# Designing a nanobody against bacterial acylphosphatase

The target, bacterial acylphosphatase: MEQLHCWIRGRVQGVWFRASTRNEGAQLGLTGWARNLADGRVEVVAQGERERLEAFLAWLHQGPPGARVDGVESHWEPVGEELAEFGVRT

The starting nanobody, numbered sequentially rather than by an antibody scheme: QVQLVESGGGLVQAGGSLRLSCAASGFTISGYSLAWFRRAPGKEREFVAAINAYDGSTFYTDSVKGRFTISRDHAKNTVSLQMNSLRPEDTAVYYCATEDVITADEYWGQGTRVTVSA

A model of the two together, with the target as the first chain:
């Protein structure tokens, strides 16, 4: 189990990015969360198997159809609190 | 308590126009991102158009750009989709949807059917 921490910039708020990220993460068997930041970015934490996390990261570079992803900053981190689901945070 | 009700669907010939409307109750639309999705027979629901809650900007899937216009009316608490130059591939059930800007909770209407005949 590994943890991926991402910040997504672009036109990524108000385009169902958080909900789509939750659905994609869950579909890949990942746990985590997504939230909107005040500066217009979306912050994502995902936990799971490395290969599935890599597929998830590739998806974040695309996002849902309404989004324009201008960049993804990503970091591999130690797993902190293990999460039971993929959700949305404030 | 939260409810979205779509109307304005129907049968129209290709090249024609329809205006869909979505009435929101139980909340005011000003705190929500607003969108239209559609589901064609045998397909997954796909994104059509949206209004960003923060700045009111609009965006559209490529296949409808220049033909469809999403708008909102704060006084009537409604969101609308003006659909021009309709094509048979626009045939679908159209759903109004909202996304809470804080929680990302989704609210969906029951859908209104649009059929575009050749």
């Amino acid at each position: 189990m590994e943890q991926l921490h991402c910040w997504i910039r672009g036109r990524v708020q108000g385009v169902w990015f958080r909900a789509s990220t939750r659905n994609e993460g869950a579909q890949l068997g990942l746990t985590g969360w997504a939230r909107n930041l005040a500066d217009g970015r979306v912050e994502v934490v995902a936990q799971g198997e490395r290969e599935r996390l890599e597929a998830f990261l590739a998806w974040l570079h695309q996002g849902p159809p309404g989004a324009r992803v201008d960049g993804v900053e990503s970091h591999w981190e130690p797993v902190g609190e293990e999460l039971a689901e993929f959700g949305v945070r404030t | 308590q939260v409810q979205l009700v779509e109307s304005g669907g129907g049968l129209v010939q290709a090249g024609g126009s329809l205006r869909l409307s979505c009435a929101a109750s139980g909340f005011t639309i000003s705190g929500y991102s607003l969108a239209w999705f559609r589901r064609a027979p045998g397909k997954e629901r796909e994104f059509v158009a949206a209004i960003n809650a923060y700045d009111g900007s609009t965006f559209y899937t490529d296949s409808v750009k220049g033909r469809f216009t999403i708008s909102r009316d704060h006084a009537k608490n409604t969101v609308s989709l003006q659909m021009n130059s309709l094509r048979p591939e626009d045939t679908a059930v159209y759903y109004c949807a909202t996304e809470d800007v804080i929680t990302a909770d989704e609210y969906w209407g029951q859908g209104t059917r649009v059929t575009v005949s050749a």

All structures and effects on binding here are a computational model's best guesses, not measurements.

## CDR1 and CDR3

The first variant changes the binder's serine 33 to histidine, leucine 34 to proline and glutamate 106 to serine. Ser33 rests on target Gly14, Leu34 grazes target Trp16, and Glu106 contacts Trp16 and forms a salt bridge with target Arg22. Is this combination an upgrade for binding?

Prediction: Yes, a large one, making it the incumbent, the best design so far and the basis for further substitutions. His33 keeps the Gly14 contact and adds a backbone hydrogen bond to Trp16, which Pro34 still grazes and Ser106 still touches. Binder Tyr54 and Glu99 gain hydrogen bonds, perhaps offsetting salt bridges lost at positions 99 and 106. No single substitution can take the credit.

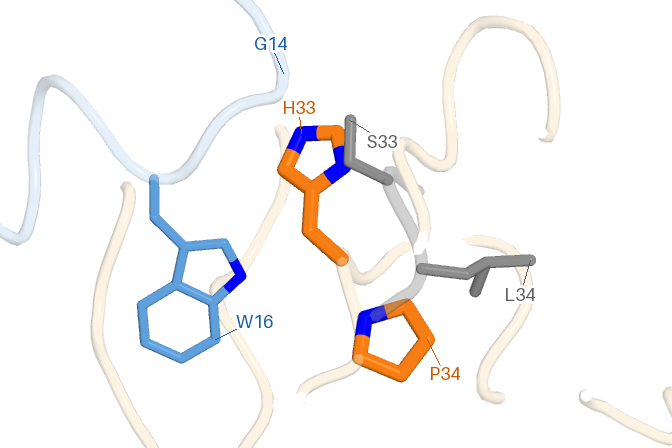
Serine 33 to histidine and leucine 34 to proline, with old side chains gray, new ones orange, and target Gly14 and Trp16 blue. Throughout, dashed lines are the polar contacts of just the one model drawn; the description keeps to bonds found in a majority of the models.

Binder Asp100, in CDR3, only brushes target Arg18. Is changing aspartate 100 to asparagine expected to increase affinity?

Prediction: No; essentially no change is expected, and the incumbent stays. Asn100 is just as peripheral, so the charge here probably matters little.

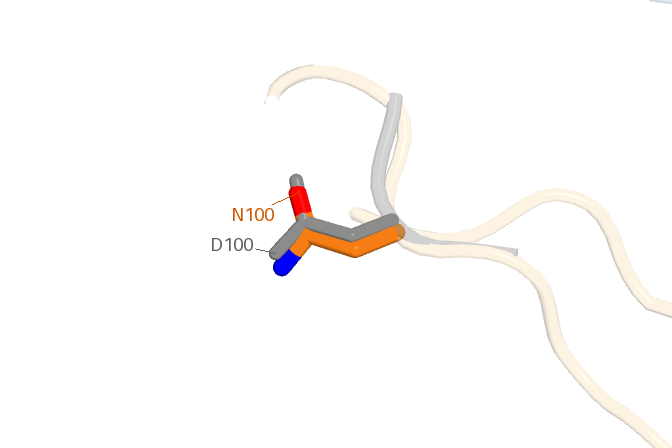
Aspartate 100 to asparagine, with no target residue near enough to draw.

Binder Ala35, in CDR1, lies against target Trp16. What happens to affinity on changing alanine 35 to serine?

Prediction: Affinity falls sharply, and the variant cannot be reliably placed on the target. A hydroxyl may be costly to bury where a methyl group meets the aromatic ring.

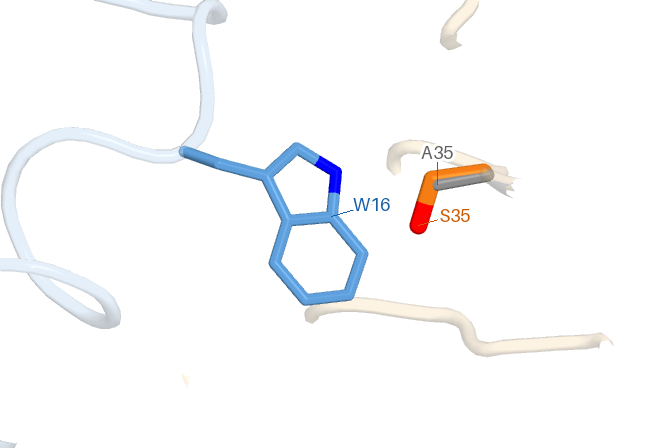
Alanine 35 to serine beside target Trp16, overlaid on the earlier pose.

## Around target Gly14

Binder Ala50, in CDR2, hardly reaches target Trp16. Does changing alanine 50 to glutamine improve binding?

Prediction: Yes, and this becomes the incumbent. Gln50 hydrogen-bonds to the backbone of target Gly14 and touches target Val15, while binder Phe59 trades Val15 for target Pro65. The longer side chain plausibly spans a gap that alanine leaves open.

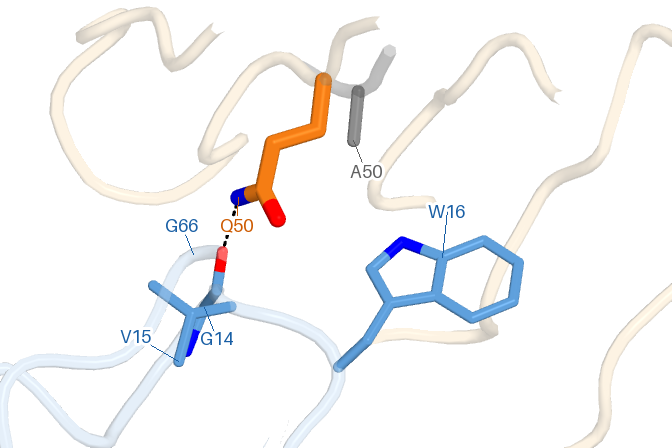
Alanine 50 to glutamine among target Gly14, Val15, Trp16 and Gly66.

Binder His33 touches target Gly14, and its backbone bonds to target Trp16. Would changing histidine 33 to serine leave the nanobody binding any differently?

Prediction: Yes, more weakly, so histidine stays. Ser33 keeps the backbone bond but loses Gly14, and binder Asp105 loses a salt bridge with target Arg22. The histidine ring probably covers the glycine, which has no side chain, better than serine can.

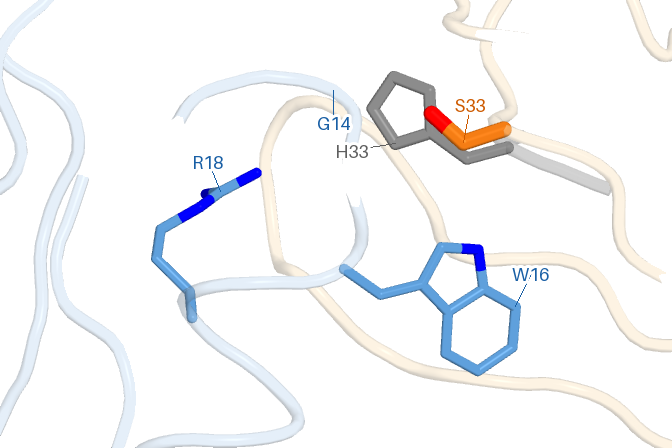
Histidine 33 to serine near target Gly14, Trp16 and Arg18.

## Beside target Arg18

Binder Ala104, in CDR3, touches target Arg18, Ala19 and Val88, and its backbone bonds to target Arg22. Is alanine 104 to lysine an upgrade over the incumbent?

Prediction: Yes, it's an upgrade, and it is carried forward. The pose shifts, and the Lys104 backbone bonds to Arg18. In the binder's framework, Phe37 reaches target Ala19, while Glu44 forms a salt bridge with Arg22 and touches target Ala26. Binder His33, Gln50 and Asn52 lose hydrogen bonds. The benefit may come from this repositioning, since the lysine itself makes no salt bridge with the target.

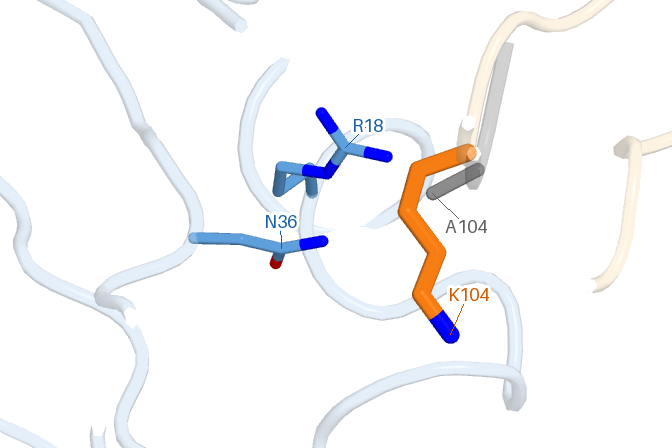
Alanine 104 to lysine near target Arg18 and Asn36, with the old binder overlaid on the new pose.

Binder Lys104 now holds target Arg18 through a backbone hydrogen bond. Is changing lysine 104 to tyrosine expected to increase affinity?

Prediction: No; a large decrease is expected, with no dependable pose. A bulky, rigid ring may not fit where a small alanine or flexible lysine does.

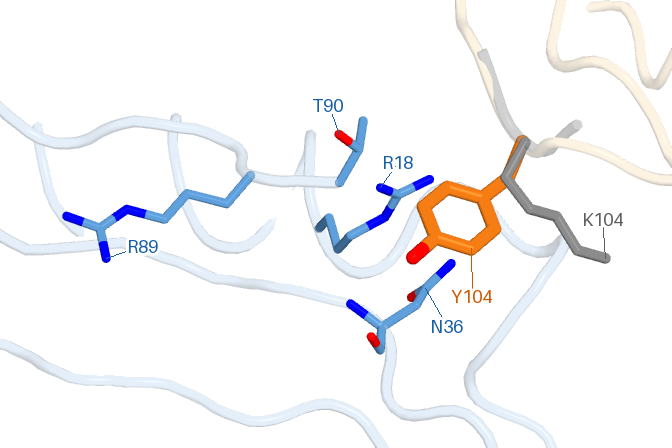
Lysine 104 to tyrosine, overlaid on the earlier pose near target Arg18, Asn36, Arg89 and Thr90.

## In and around the Trp16 pocket

In the shifted pose, binder His33 retains only its contact with target Gly14. What happens to affinity on changing histidine 33 to serine in this setting?

Prediction: Affinity falls steeply, and the model finds no convincing complex. With the neighboring hydrogen bonds gone, the ring's packing may matter more.

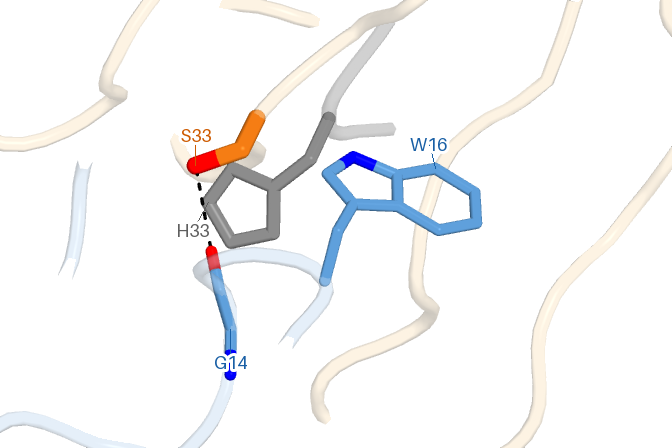
Histidine 33 to serine beside target Gly14 and Trp16.

Binder Ala97, at the start of CDR3, sits against target Trp16. Does changing alanine 97 to valine improve binding?

Prediction: No, it makes binding much worse, and the pose becomes uncertain. Valine's extra methyl groups probably take up space that the tryptophan needs.

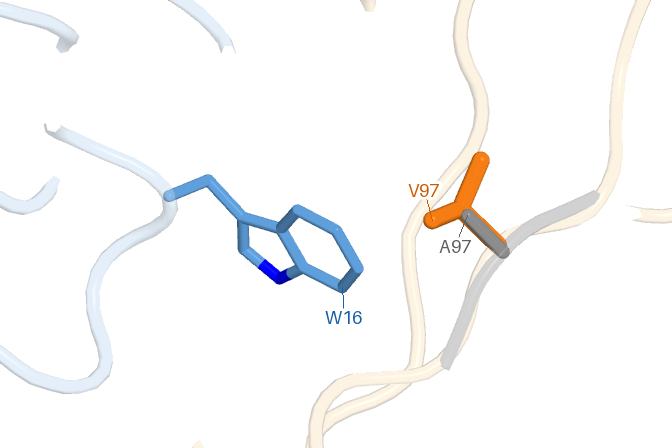
Alanine 97 to valine beside target Trp16, overlaid on the earlier pose.

Binder Tyr32, in CDR1, makes no consistent contact with the target. Would changing tyrosine 32 to histidine leave the nanobody binding any differently?

Prediction: Yes, more strongly, giving a new incumbent. His32 has no lasting target contact either, so the contacts do not explain the gain.

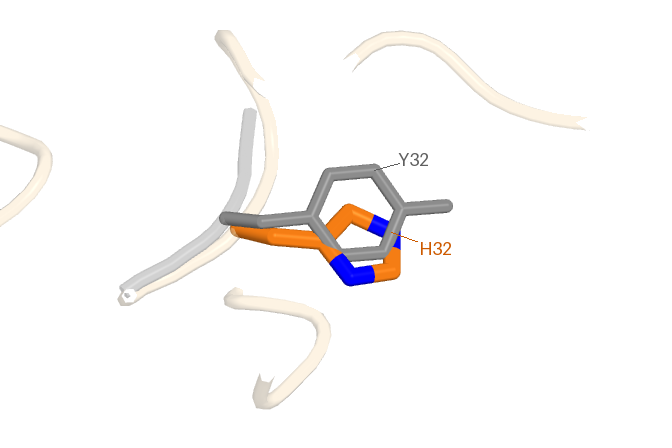
Tyrosine 32 to histidine, with no target residue near enough to draw.

Binder Ala97 still presents its methyl group to target Trp16. Is alanine 97 to isoleucine an upgrade over the incumbent?

Prediction: No, it's a severe downgrade, without a trustworthy pose. Isoleucine and valine both branch close to the backbone, suggesting that crowding outweighs any benefit of added hydrophobic surface.

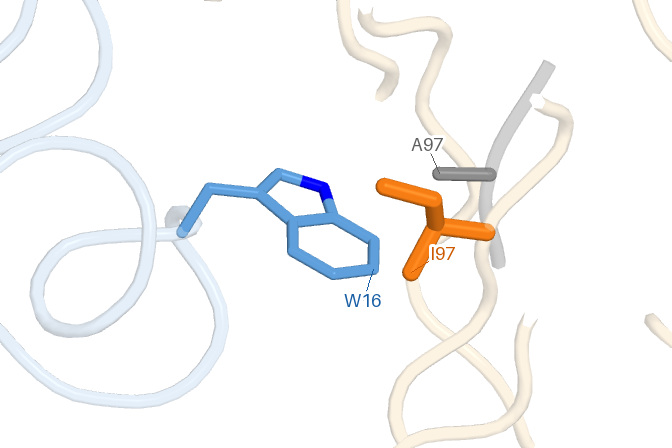
Alanine 97 to isoleucine beside target Trp16.

The next binder residue, Thr98, only skims target Trp16. Is changing threonine 98 to tryptophan expected to increase affinity?

Prediction: No; a decrease is expected. Despite its size, Trp98 also makes only marginal contact, and binder Gln50 loses touch with target Val15. The bulk may disturb its neighbors without adding useful interface.

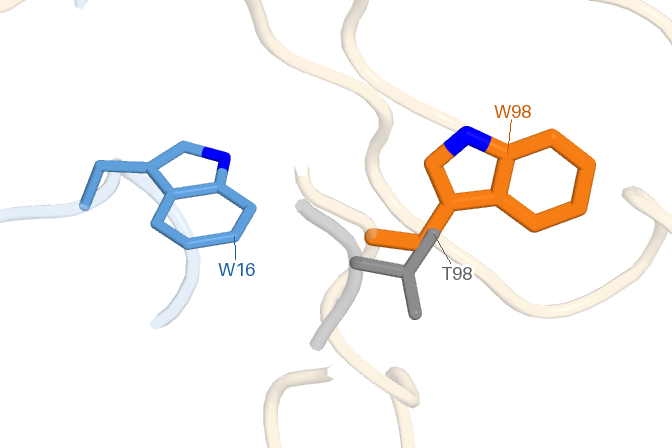
Threonine 98 to tryptophan near target Trp16.

Binder Pro34 grazes target Trp16, while binder Ala35 and Ser106 lie against it. Does changing proline 34 to isoleucine, alanine 35 to phenylalanine and serine 106 to tryptophan improve binding?

Prediction: No, it makes binding far worse, and no clear pose emerges. The new aromatic rings could overfill the space around Trp16, though their effects cannot be separated from the loss of proline.

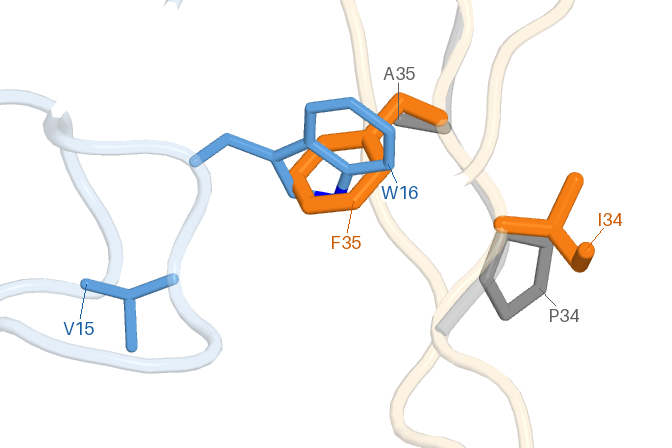
Alanine 35 to phenylalanine and proline 34 to isoleucine, overlaid on the earlier pose near target Val15 and Trp16.

Another variant changes proline 34 to isoleucine, glutamate 99 to tyrosine and lysine 104 to aspartate. In the incumbent, Pro34 skims target Trp16, Glu99 touches it and has regained its salt bridge with target Arg18, and the Lys104 backbone bonds to that arginine. What happens to affinity?

Prediction: Affinity falls a long way, and the binder's placement is unresolved. Tyrosine cannot replace glutamate's charge pairing, but any of the three substitutions could be responsible.

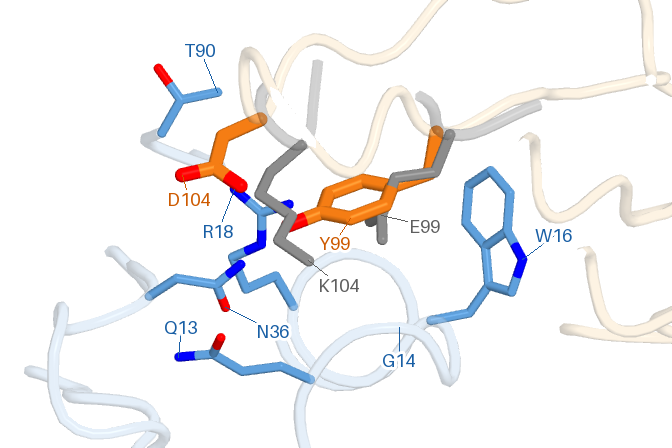
Glutamate 99 to tyrosine and lysine 104 to aspartate, overlaid on the earlier pose near target residues including Gly14, Trp16 and Arg18.

Binder Ala35 remains in contact with target Trp16. Would changing alanine 35 to valine leave the nanobody binding any differently?

Prediction: Yes, far more weakly, with no reliable pose. Nonpolar valine and polar serine both fare badly and both are larger than alanine, so limited room is the simplest shared explanation.

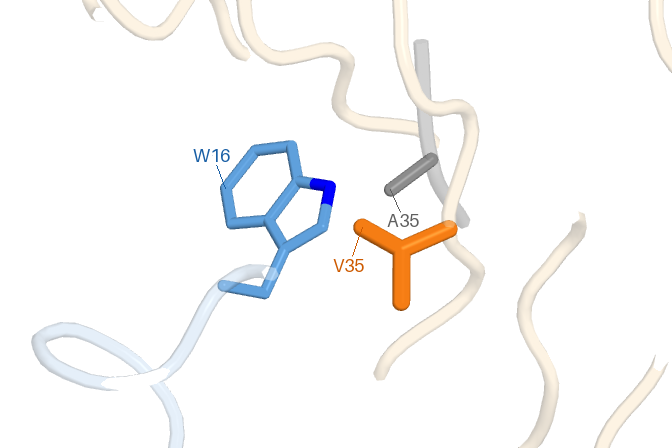
Alanine 35 to valine beside target Trp16.

Binder His33, now next to His32, rests on target Gly14. Is histidine 33 to serine an upgrade over this incumbent?

Prediction: No, it's a major downgrade, and the model cannot settle on a complex. The histidine at position 32 apparently cannot stand in for its neighbor.

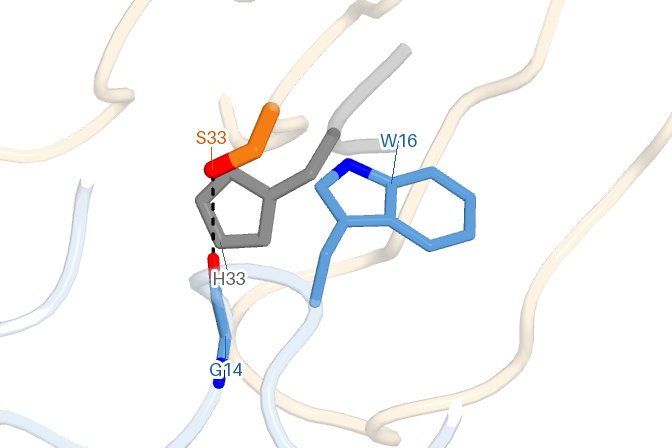
Histidine 33 to serine near target Gly14 and Trp16.

Binder Pro34 makes only glancing contact with target Trp16. Is changing proline 34 to asparagine expected to increase affinity?

Prediction: No; a large decrease is expected. Asn34 still grazes Trp16, but binder Gln50, Lys104 and Ser106 lose their interactions with target Val15, Arg18 and Trp16, respectively. Proline restricts the backbone and may thereby hold the binding surface in shape, which would also fit the variants carrying isoleucine here.

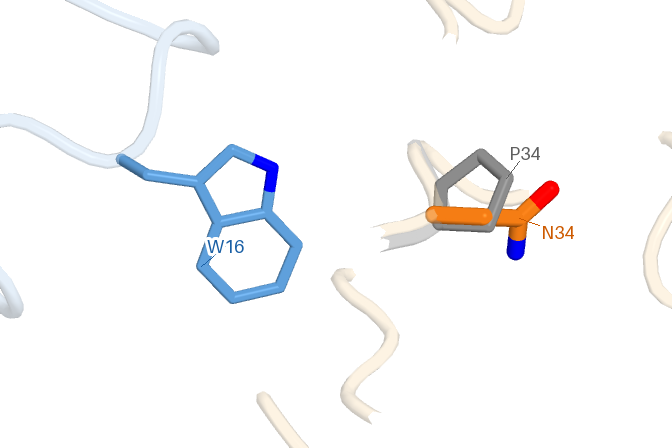
Proline 34 to asparagine near target Trp16.

Binder Glu99 lies along target Trp16 and pairs with target Arg18. What happens to affinity on changing glutamate 99 to aspartate?

Prediction: Affinity falls sharply. Asp99 still touches Trp16 but loses the salt bridge, and binder Ser106 loses its Trp16 contact. The charge is unchanged, so being one methylene shorter probably leaves the side chain unable to reach Arg18.

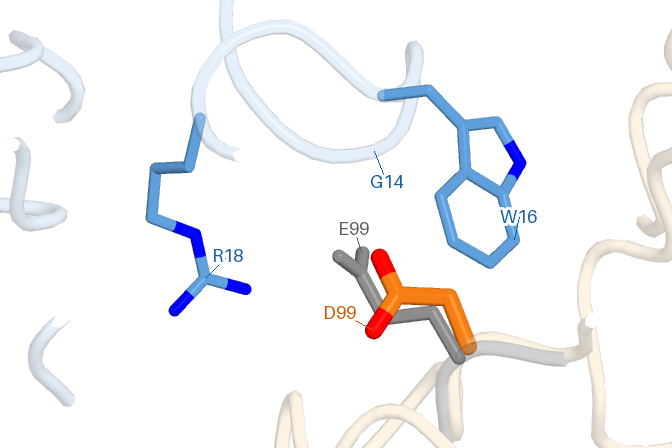
Glutamate 99 to aspartate among target Gly14, Trp16 and Arg18.

## The whole interface

The best design combines tyrosine 32 to histidine, serine 33 to histidine, leucine 34 to proline, alanine 50 to glutamine, alanine 104 to lysine and glutamate 106 to serine. It has a confidently modelled interface and is predicted to bind far better than the starting nanobody.

Its sequence: QVQLVESGGGLVQAGGSLRLSCAASGFTISGHHPAWFRRAPGKEREFVAQINAYDGSTFYTDSVKGRFTISRDHAKNTVSLQMNSLRPEDTAVYYCATEDVITKDSYWGQGTRVTVSA

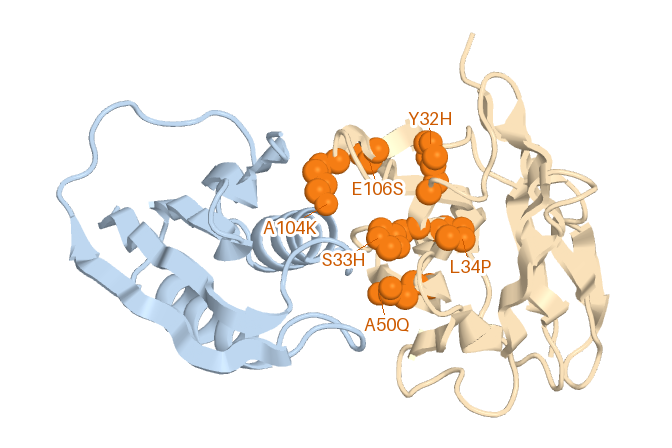
The final complex, with the target pale blue, the binder pale orange and side chains that differ from the start as orange spheres.

The predictions favor a close-fitting pocket for target Trp16. Alanines at binder positions 35 and 97 appear to leave room for the ring, while binder Phe37, Phe47 and Trp108 provide aromatic surfaces and Gln50, Glu99 and Ser106 add further packing.

Around that pocket, they favor histidine at binder position 33 against target Gly14, glutamine at 50 reaching target Val15, and glutamate at 99 pairing with target Arg18. Lysine is preferred at 104, in a pose where binder Glu44 and Arg45 meet the target helix at Arg22 and Asn23, and binder Phe59 covers target Pro65 and Gly66. Binder Pro34 and His32 are favored despite little or no direct contact.

The predictions argue against enlarging either pocket alanine, placing bulky aromatics at binder position 98 or 104, replacing Pro34, or shortening the side chain at 33 or 99.